# Nanobody swaps against a Vibrio DUF2850 domain-containing protein

The target is a DUF2850 domain-containing protein from Vibrio, possibly a single domain of it: MAFTVITIGMLALIEFRKTQAQKALMGVWEETEVAAYAANTIHITDEGIYWNEDLISTHFAFDGETLEFNLGSSEQRYHLDRLRGTLVHLNGSYKAKYLKQSSKTYAFGSRARGR

The starting nanobody, numbered sequentially along its chain: QVQLQESGGGLVQAGGSLRLSCAASGSTFKIIGMGWYRQAPGKEREFVAGISRRGTESYADSVKGRFTISRDNAKNTVYLQMNSLKPEDTAVYYCAVIERNFGEVVSPNRNGFQYWGQGTQVTVSS

Predicted structure:
């Protein structure tokens, strides 16, 4: 009885964590540590992955840490760090780092100033 | 190919203002950044201002607080509002854009605008 309740609780926690990781992945990601006008943007949606508003993949795998998808014959891998809120391109020509853009930032973006 | 058309240059007294405009046409869907360079006689082109698709602005130190860049994504047009103009702002101003495709190698020159227009002359008299 008690062992069964603990097992059900652990499965529910695993599903909750999986759902939260998926939510953390979804959204608009903008490249950091580059000039803003040269920053690339990745938009990750249930329907696919957009690179600078171009749909580049309609199918991807995500295990809660690593995002994988194919672009032609090239496999692409990104690492999500939920604590830092970063997405890092692992196997590109450089390790591009992205920060997730919040809805609040978009709502007030016209008042933001670049440096 | 993208085509760029600058306008709004001219002669103005020191302390005055000008507003430059640049419309991009053609295959504009790959444009991620728009901006302005300038070149004074005998000098190399220098970065003035840039703006991302989201509207994030960047400025050269020499123009901060005096120039404002803005962009209308629906019209693929970038603007440069130039206030408190000084004689040292005299130059040909070039509209410029950055295009990106997935998998492109990052340019060694971080100010790597790829296309620019014919330029518009701005002359600030003392």
């Amino acid at each position: 009885m008690a062992f069964t309740v603990i097992t059900i609780g652990m499965l529910a926690l695993i599903e909750f964590r999986k759902t939260q990781a998926q939510k953390a992945l979804m959204g608009v990601w903008e490249e950091t540590e580059v000039a803003a006008y040269a920053a690339n943007t990745i938009h990750i949606t249930d329907e696919g992955i957009y690179w600078n508003e171009d749909l580049i993949s309609t199918h991807f795998a995500f295990d809660g840490e690593t995002l994988e998808f194919n672009l032609g014959s090239s496999e692409q891998r990104y690492h999500l760090d939920r604590l830092r809120g970063t997405l890092v391109h692992l196997n590109g020509s450089y390790k591009a780092k992205y920060l997730k853009q919040s809805s609040k930032t978009y709502a007030f973006g016209s008042r933001a100033r670049g440096r | 190919q993208v085509q760029l058309q600058e306008s709004g240059g001219g002669l103005v007294q020191a302390g005055g203002s000008l507003r430059l405009s640049c419309a991009a046409s053609g295959s504009t869907f790959k444009i991620i950044g728009m901006g302005w360079y300038r070149q004074a006689p005998g000098k190399e082109r220098e970065f003035v201002a840039g703006i991302s698709r989201r509207g994030t602005e960047s400025y050269a130190d020499s123009v901060k607080g005096r120039f404002t860049i803005s962009r209308d994504n629906a019209k693929n047009t970038v603007y440069l509002q130039m206030n408190s103009l000084k004689p040292e702002d005299t130059a040909v101003y070039y509209c410029a854009v950055i295009e990106r495709n997935f998998g492109e190698v990052v340019s060694p020159n971080r100010n790597g605008f790829q296309y620019w227009g014919q330029g518009t002359q701005v002359t600030v008299s003392s």

All structures and binding effects described here are computed, and none has been measured.

## Sites across the three binding loops

What does p.Arg54Gly, in the binder's CDR2 loop, do to the starting design?

It is predicted to weaken binding. Binder Arg54 forms a salt bridge with target Glu30 and rests against target Gln101 and Tyr106. Glycine has no side chain to reach any of them, which probably accounts for the loss, although the variant cannot be placed reliably on the target. The starting design remains the current lead.

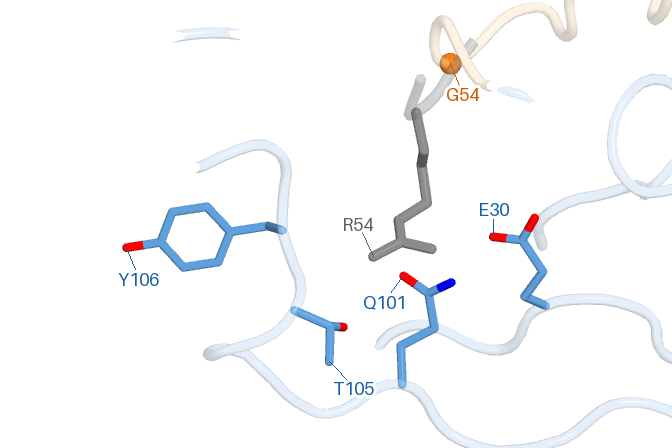
The p.Arg54Gly site, with the old side chain in gray, the new residue in orange, and target Glu30, Gln101 and Tyr106 in blue. Dashes in these pictures mark polar contacts in a single prediction; the description keeps to bonds found in a majority of the models.

How does the design respond to p.Gly33Val in CDR1?

Predicted binding is much weaker, and the swap is dropped. Binder Gly33 only grazes target Tyr37, and the valine variant has no trustworthy bound structure. A branched side chain may be too large for the space beside that ring.

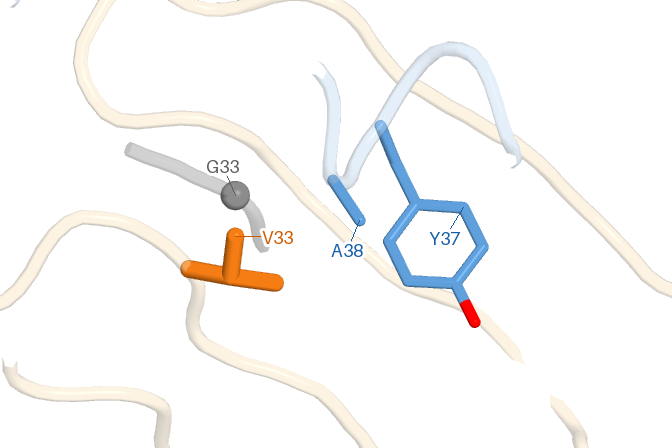
The p.Gly33Val site with target Tyr37 and Ala38.

What follows from p.Phe102Trp, which exchanges one aromatic residue for another in CDR3?

This swap is predicted to weaken binding and is not kept. Binder Phe102 lies against target Trp51, Ile56, Leu71 and Gln76. The larger indole may fit this mostly hydrophobic patch poorly, but the variant's placement is too uncertain to show how.

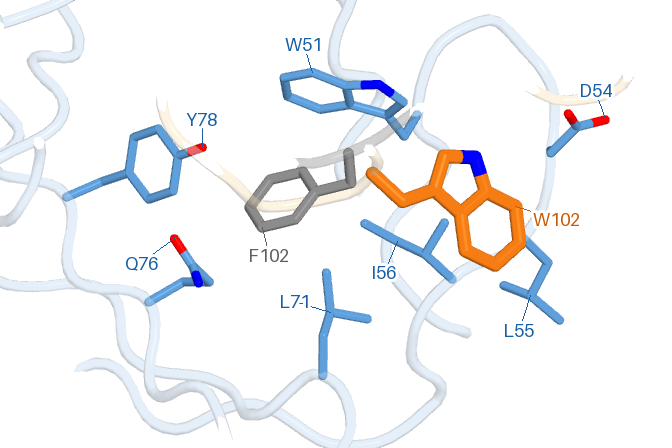
The p.Phe102Trp site with target Trp51, Ile56, Leu71 and Gln76.

What is the effect of p.Gly50Ile in CDR2?

It is predicted to weaken binding sharply, so the starting design stays in front. Binder Gly50 makes only a glancing contact with target Tyr37, and no dependable complex emerges with isoleucine. A nonpolar side chain this large plausibly crowds the tyrosine.

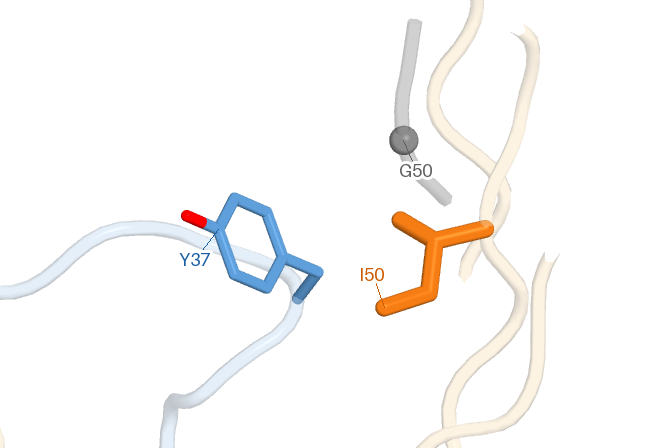
The p.Gly50Ile site beside target Tyr37.

## The CDR3 loop

How does p.Gly103Phe in CDR3 compare with the starting design?

It is predicted to strengthen binding greatly, and this variant becomes the current lead. Binder Gly103 has no lasting contact with the target, whereas Phe103 settles against target Leu71 and Ser74. Covering the leucine with a nonpolar ring is a likely source of the gain.

Changes elsewhere may contribute too. Binder Lys30 gains a salt bridge to target Asp54, and binder Arg110 and Asn111 meet target Val34, while binder Arg53 loses its hydrogen bond to the backbone of target Asn52.

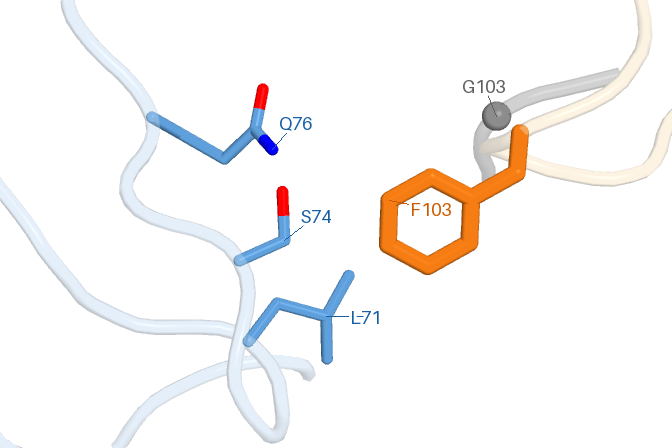
The p.Gly103Phe site with target Leu71, Ser74 and Gln76.

With binder Phe103 carried forward, what does the nearby p.Val105Asp do?

Predicted binding is about the same, and the current lead stands. Binder Val105 sits against target Ser93, which aspartate only brushes, and binder Asn111 loses contact with target Val34. Neither contact appears to count for much in this design.

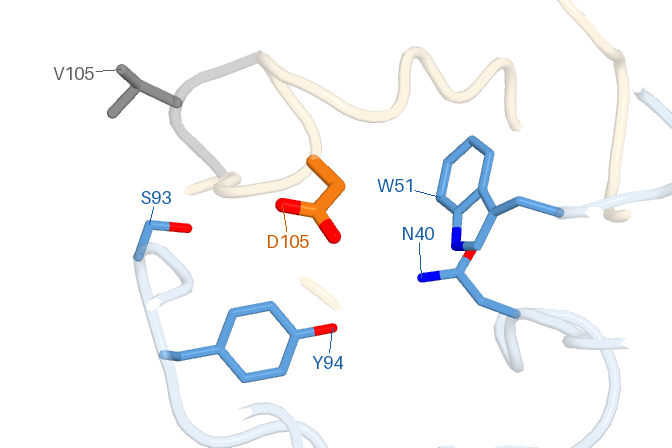
The p.Val105Asp site with target Trp51, Ser93 and Tyr94, with the old binder overlaid on the new pose.

## The CDR2 flank

What happens when p.Arg54Tyr puts a neutral ring in place of a positive charge?

The swap makes little difference to predicted binding and is not adopted. In the current lead, binder Arg54 forms a salt bridge with target Glu30 and touches target Thr41. Tyrosine gives up the bridge but lies against target Thr41, Glu53 and Tyr106, with a hydrogen bond to that glutamate. Taken with the glycine trial, this suggests that a large side chain able to make polar contacts matters more than charge itself.

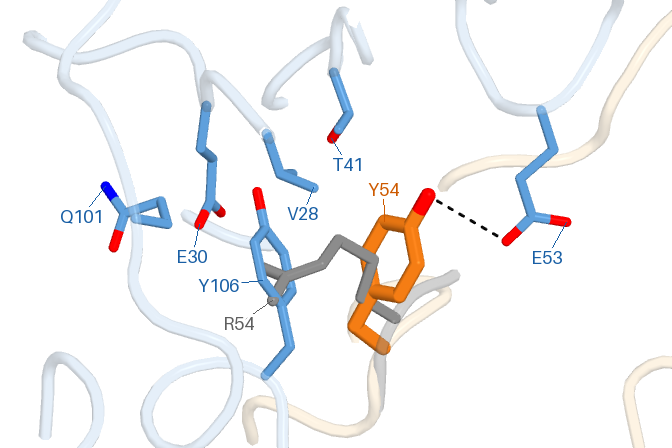
The p.Arg54Tyr site with target Glu30, Thr41, Glu53 and Tyr106.

How does the current lead take p.Glu57Ile?

Binding is predicted to hold steady, so glutamate stays. The backbone of binder Glu57 forms a hydrogen bond with the backbone of target Gly114. Isoleucine has no persistent target contact, while binder Ser52 gains one with target Tyr37. The lost bond may be minor, or the new contact may offset it.

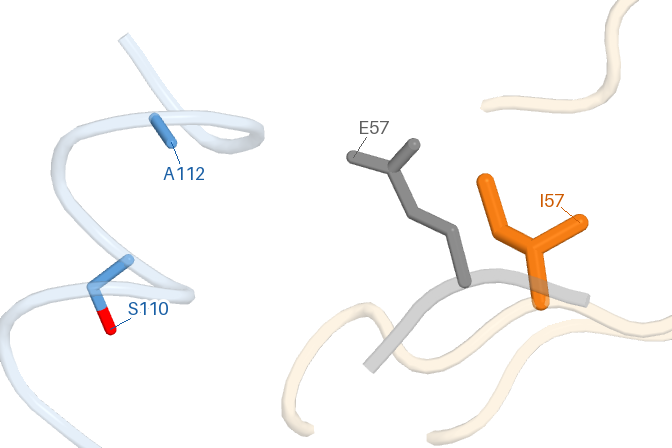
The p.Glu57Ile site with target Ser110 and Ala112.

What comes of p.Tyr59Glu, further along CDR2?

Predicted binding hardly moves, and the current lead is unchanged. Neither tyrosine nor glutamate engages the target consistently here, which probably explains why so large a chemical change is tolerated.

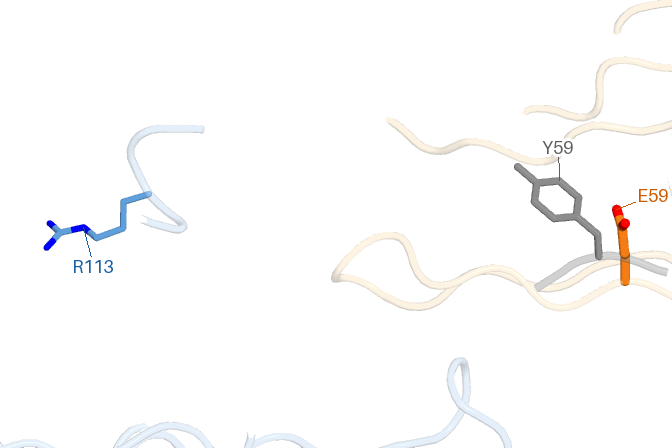
The p.Tyr59Glu site with target Arg113.

## Charged positions in CDR1 and CDR3

What does the charge reversal p.Lys30Glu do in CDR1?

It is predicted to weaken binding severely and is discarded. Binder Lys30 leans on target Asn52 and forms a salt bridge with target Asp54. Glutamate would turn that attraction into repulsion, a reasonable explanation that remains an inference because the variant has no reliable bound position.

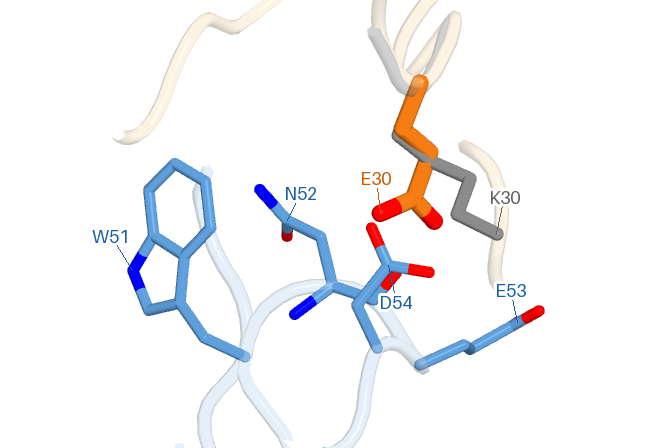
The p.Lys30Glu site with target Asn52, Glu53 and Asp54, with the variant overlaid on the earlier design's pose.

How does p.Arg100Ile in CDR3 fare?

Weaker binding is predicted, so arginine is retained. Binder Arg100 rests on target Trp51, whereas isoleucine only skims target Asn40, Trp51 and Asn52, and the nanobody shifts. Binder Ile32 leaves target Ala38, and binder Phe102 leaves target Trp51 and Gln76. New contacts from binder Ser52 to target Tyr37, and from binder Val105 to target Trp51 and Leu71, apparently fail to compensate.

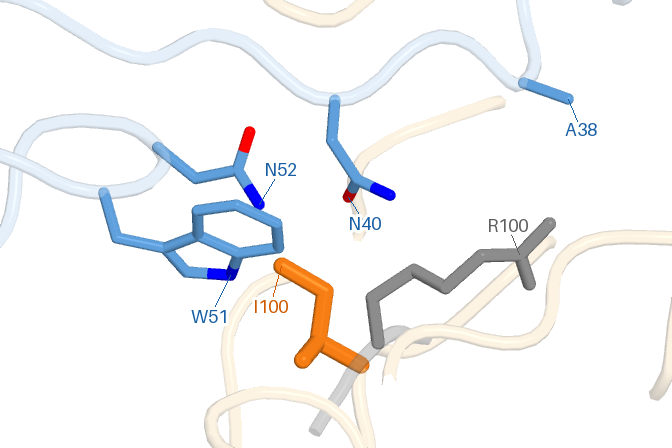
The p.Arg100Ile site with target Ala38, Asn40, Trp51 and Asn52.

## The CDR2 and CDR3 surfaces

What does p.Glu57Trp bring to CDR2?

It leaves predicted binding essentially level and is not carried forward. Tryptophan lies against target Arg111 and Gly114 in place of glutamate's backbone hydrogen bond to target Gly114, while binder Asn111 parts from target Val34. With three very different residues performing alike, this position seems to contribute little.

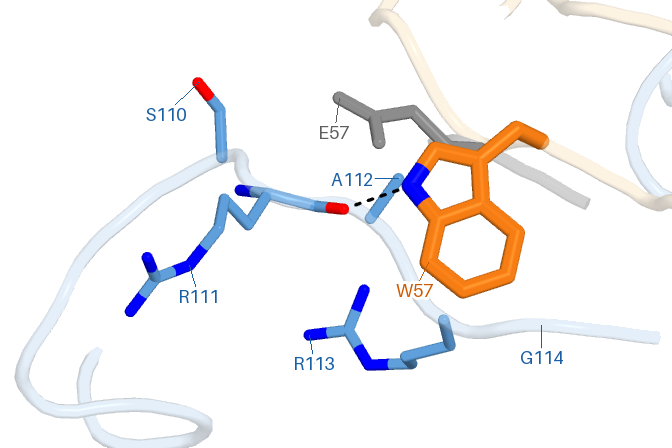
The p.Glu57Trp site with target Ser110 through Gly114.

What is the result of p.Asn101Leu in CDR3?

The swap is predicted to weaken binding, and the current lead holds. Both asparagine and leucine make only faint contact with target Trp51, so their own contacts do not explain the result. The neighbouring binder Phe102, however, loses its hold on target Trp51, Leu71 and Gln76, which suggests that asparagine helps shape the loop.

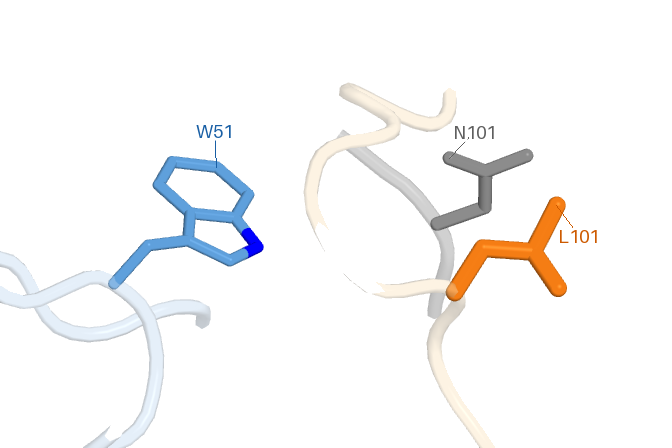
The p.Asn101Leu site beside target Trp51.

How does p.Gly50Thr in CDR2 affect the current lead?

No appreciable change in binding is predicted, and glycine stays. Threonine presses against target Tyr37, which glycine scarcely reaches. That tyrosine loses its contacts with binder Phe47 and Ser58 but gains a hydrogen bond to the backbone of binder Asn111. The site seems able to rearrange around threonine more easily than around the larger isoleucine, though the isoleucine trial lacks binder Phe103.

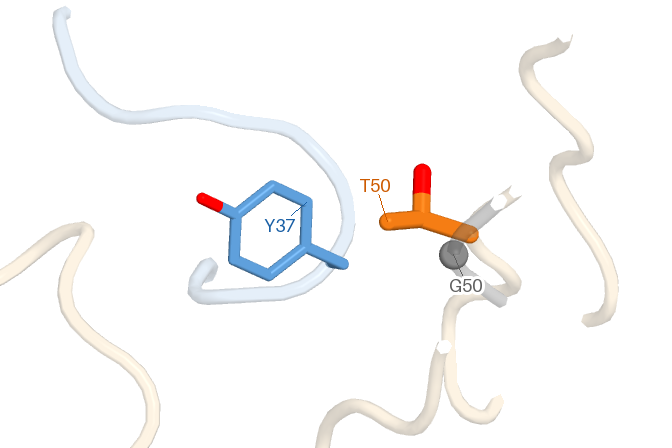
The p.Gly50Thr site beside target Tyr37.

What happens with p.Arg100Phe in CDR3?

A large drop in binding is predicted, and the swap is set aside. Binder Arg100 contacts target Trp51, but the phenylalanine variant yields no credible bound arrangement. Since isoleucine also loses ground, the position probably needs arginine's flexible reach or polar tip more than hydrophobic bulk.

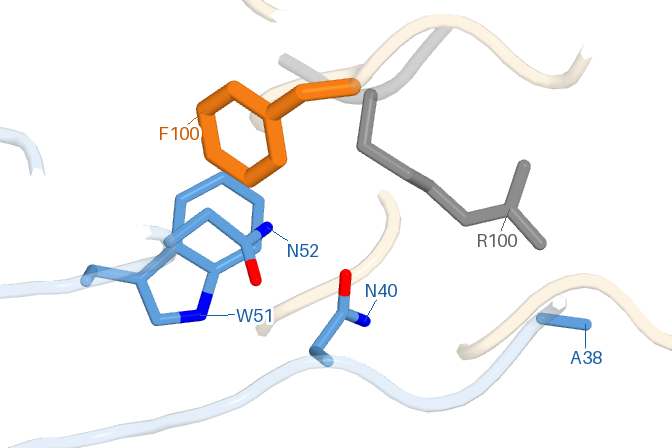
The p.Arg100Phe site with target Ala38, Asn40, Trp51 and Asn52, with the variant overlaid on the earlier design's pose.

Where does p.Thr56Phe in CDR2 leave the design?

Predicted binding roughly matches that of the current lead, which is kept. Binder Thr56 touches target Ala36, Ala112 and Arg113, and phenylalanine retains only the arginine contact. Binder Asn111 also separates from target Val34. These lost contacts appear dispensable, unless the larger ring makes up for them.

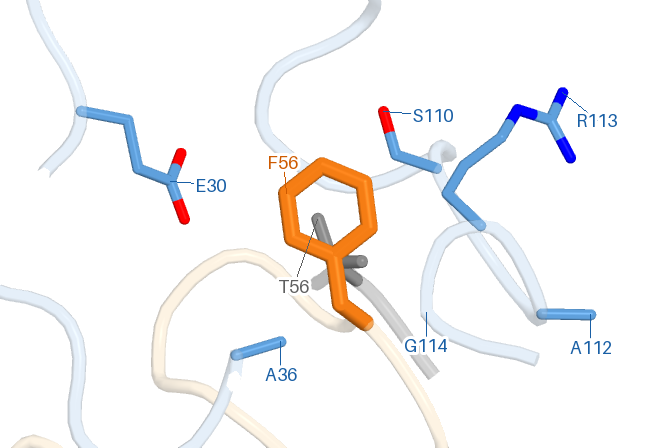
The p.Thr56Phe site with target Ala36, Ala112 and Arg113.

## The middle of CDR3

What is the effect of p.Phe102Pro?

It is predicted to strengthen binding, and it joins p.Gly103Phe in the current lead. Binder Phe102 contacts target Trp51, Ile56, Leu71, Gln76 and His89, whereas proline touches only target Asp54. Elsewhere, binder Arg100 gains a hydrogen bond to target Asn40, binder Val105 meets target Trp51, and binder Arg54 meets target Gln101. Binder Asn111 loses contact with target Val34 and Ala35, including a hydrogen bond to the latter's backbone.

Proline's own contact does not explain the gain. Its constrained backbone may favor a loop shape that lets neighbouring residues fit better.

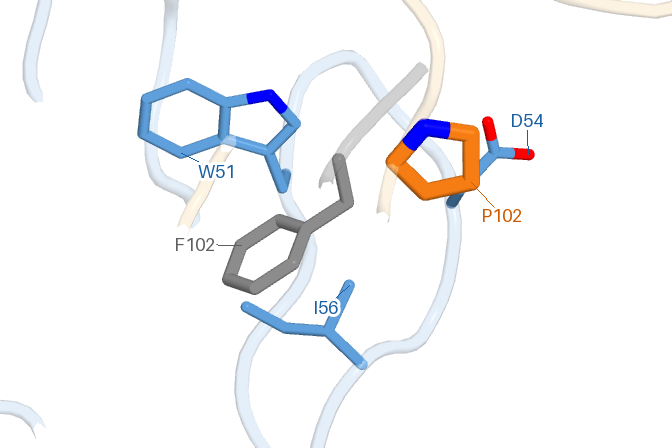
The p.Phe102Pro site with target Trp51, Asp54 and Ile56, with the old binder overlaid on the new pose.

With binder Pro102 and Phe103 in place, what does p.Ser107Trp do?

This swap is predicted to weaken binding greatly and is left out. Serine and tryptophan each just graze target Ser93, but the nanobody moves. Binder Lys30 loses its salt bridge with target Asp54, and binder Ile32 leaves target Asn52. Binder Arg53 takes up both partners while ceasing to rest against target Glu53, and binder Ser52 meets target Tyr37. The bulky ring seems to disturb the fit without adding a useful contact of its own.

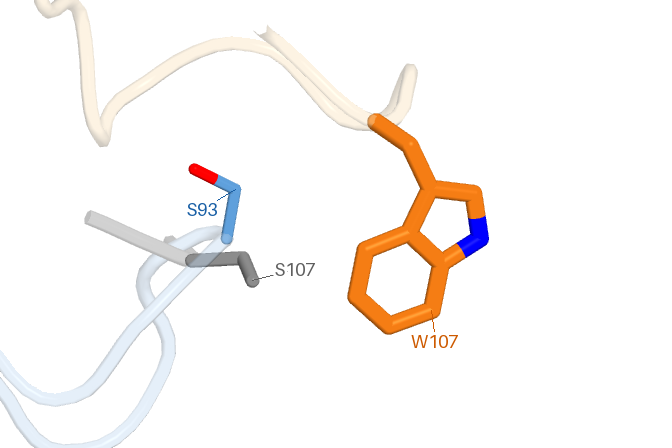
The p.Ser107Trp site with target Ser93, with the old binder overlaid on the new pose.

## The whole interface

The best design is p.Phe102Pro + p.Gly103Phe. It is predicted to bind much more strongly than the starting nanobody, and its interface is modelled with moderate confidence.

Its sequence is: QVQLQESGGGLVQAGGSLRLSCAASGSTFKIIGMGWYRQAPGKEREFVAGISRRGTESYADSVKGRFTISRDNAKNTVYLQMNSLKPEDTAVYYCAVIERNPFEVVSPNRNGFQYWGQGTQVTVSS

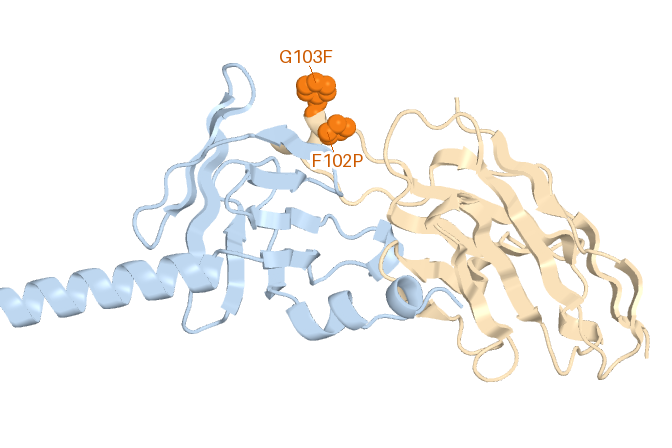
The final complex, with the target in pale blue, the binder in pale orange, and the side chains of p.Phe102Pro + p.Gly103Phe as orange spheres.

The predictions favor a CDR3 that covers the hydrophobic surface around target Trp51, Ile56, Leu71 and Tyr94. Binder Pro102 and Phe103 may work largely through loop shape, since Phe103 is not among the final design's direct contacts, and binder Val105, Val106 and Pro108 cover that surface. A second cluster, binder Phe47, Ser58, Ile98 and Phe113, surrounds target Tyr37. Beside it, small residues are favored: glycine at binder position 33, and glycine or threonine at 50.

The target's acidic residues suit positive partners. Binder Lys30, Arg53, Arg54 and Arg110 pair with target Asp54, Glu53, Glu30 and Glu31, respectively, though tyrosine also serves at binder position 54. Binder position 100 favors arginine, which forms hydrogen bonds with target Asn40 and the backbone of target Ala38. Binder positions 56, 57 and 59 tolerate the swaps tried, as does 105 before Pro102 is introduced.

In the binder, the predictions argue against a negative charge at 30, valine at 33, isoleucine at 50, glycine at 54, hydrophobic replacements at 100 or 101, and tryptophan at 102 or 107.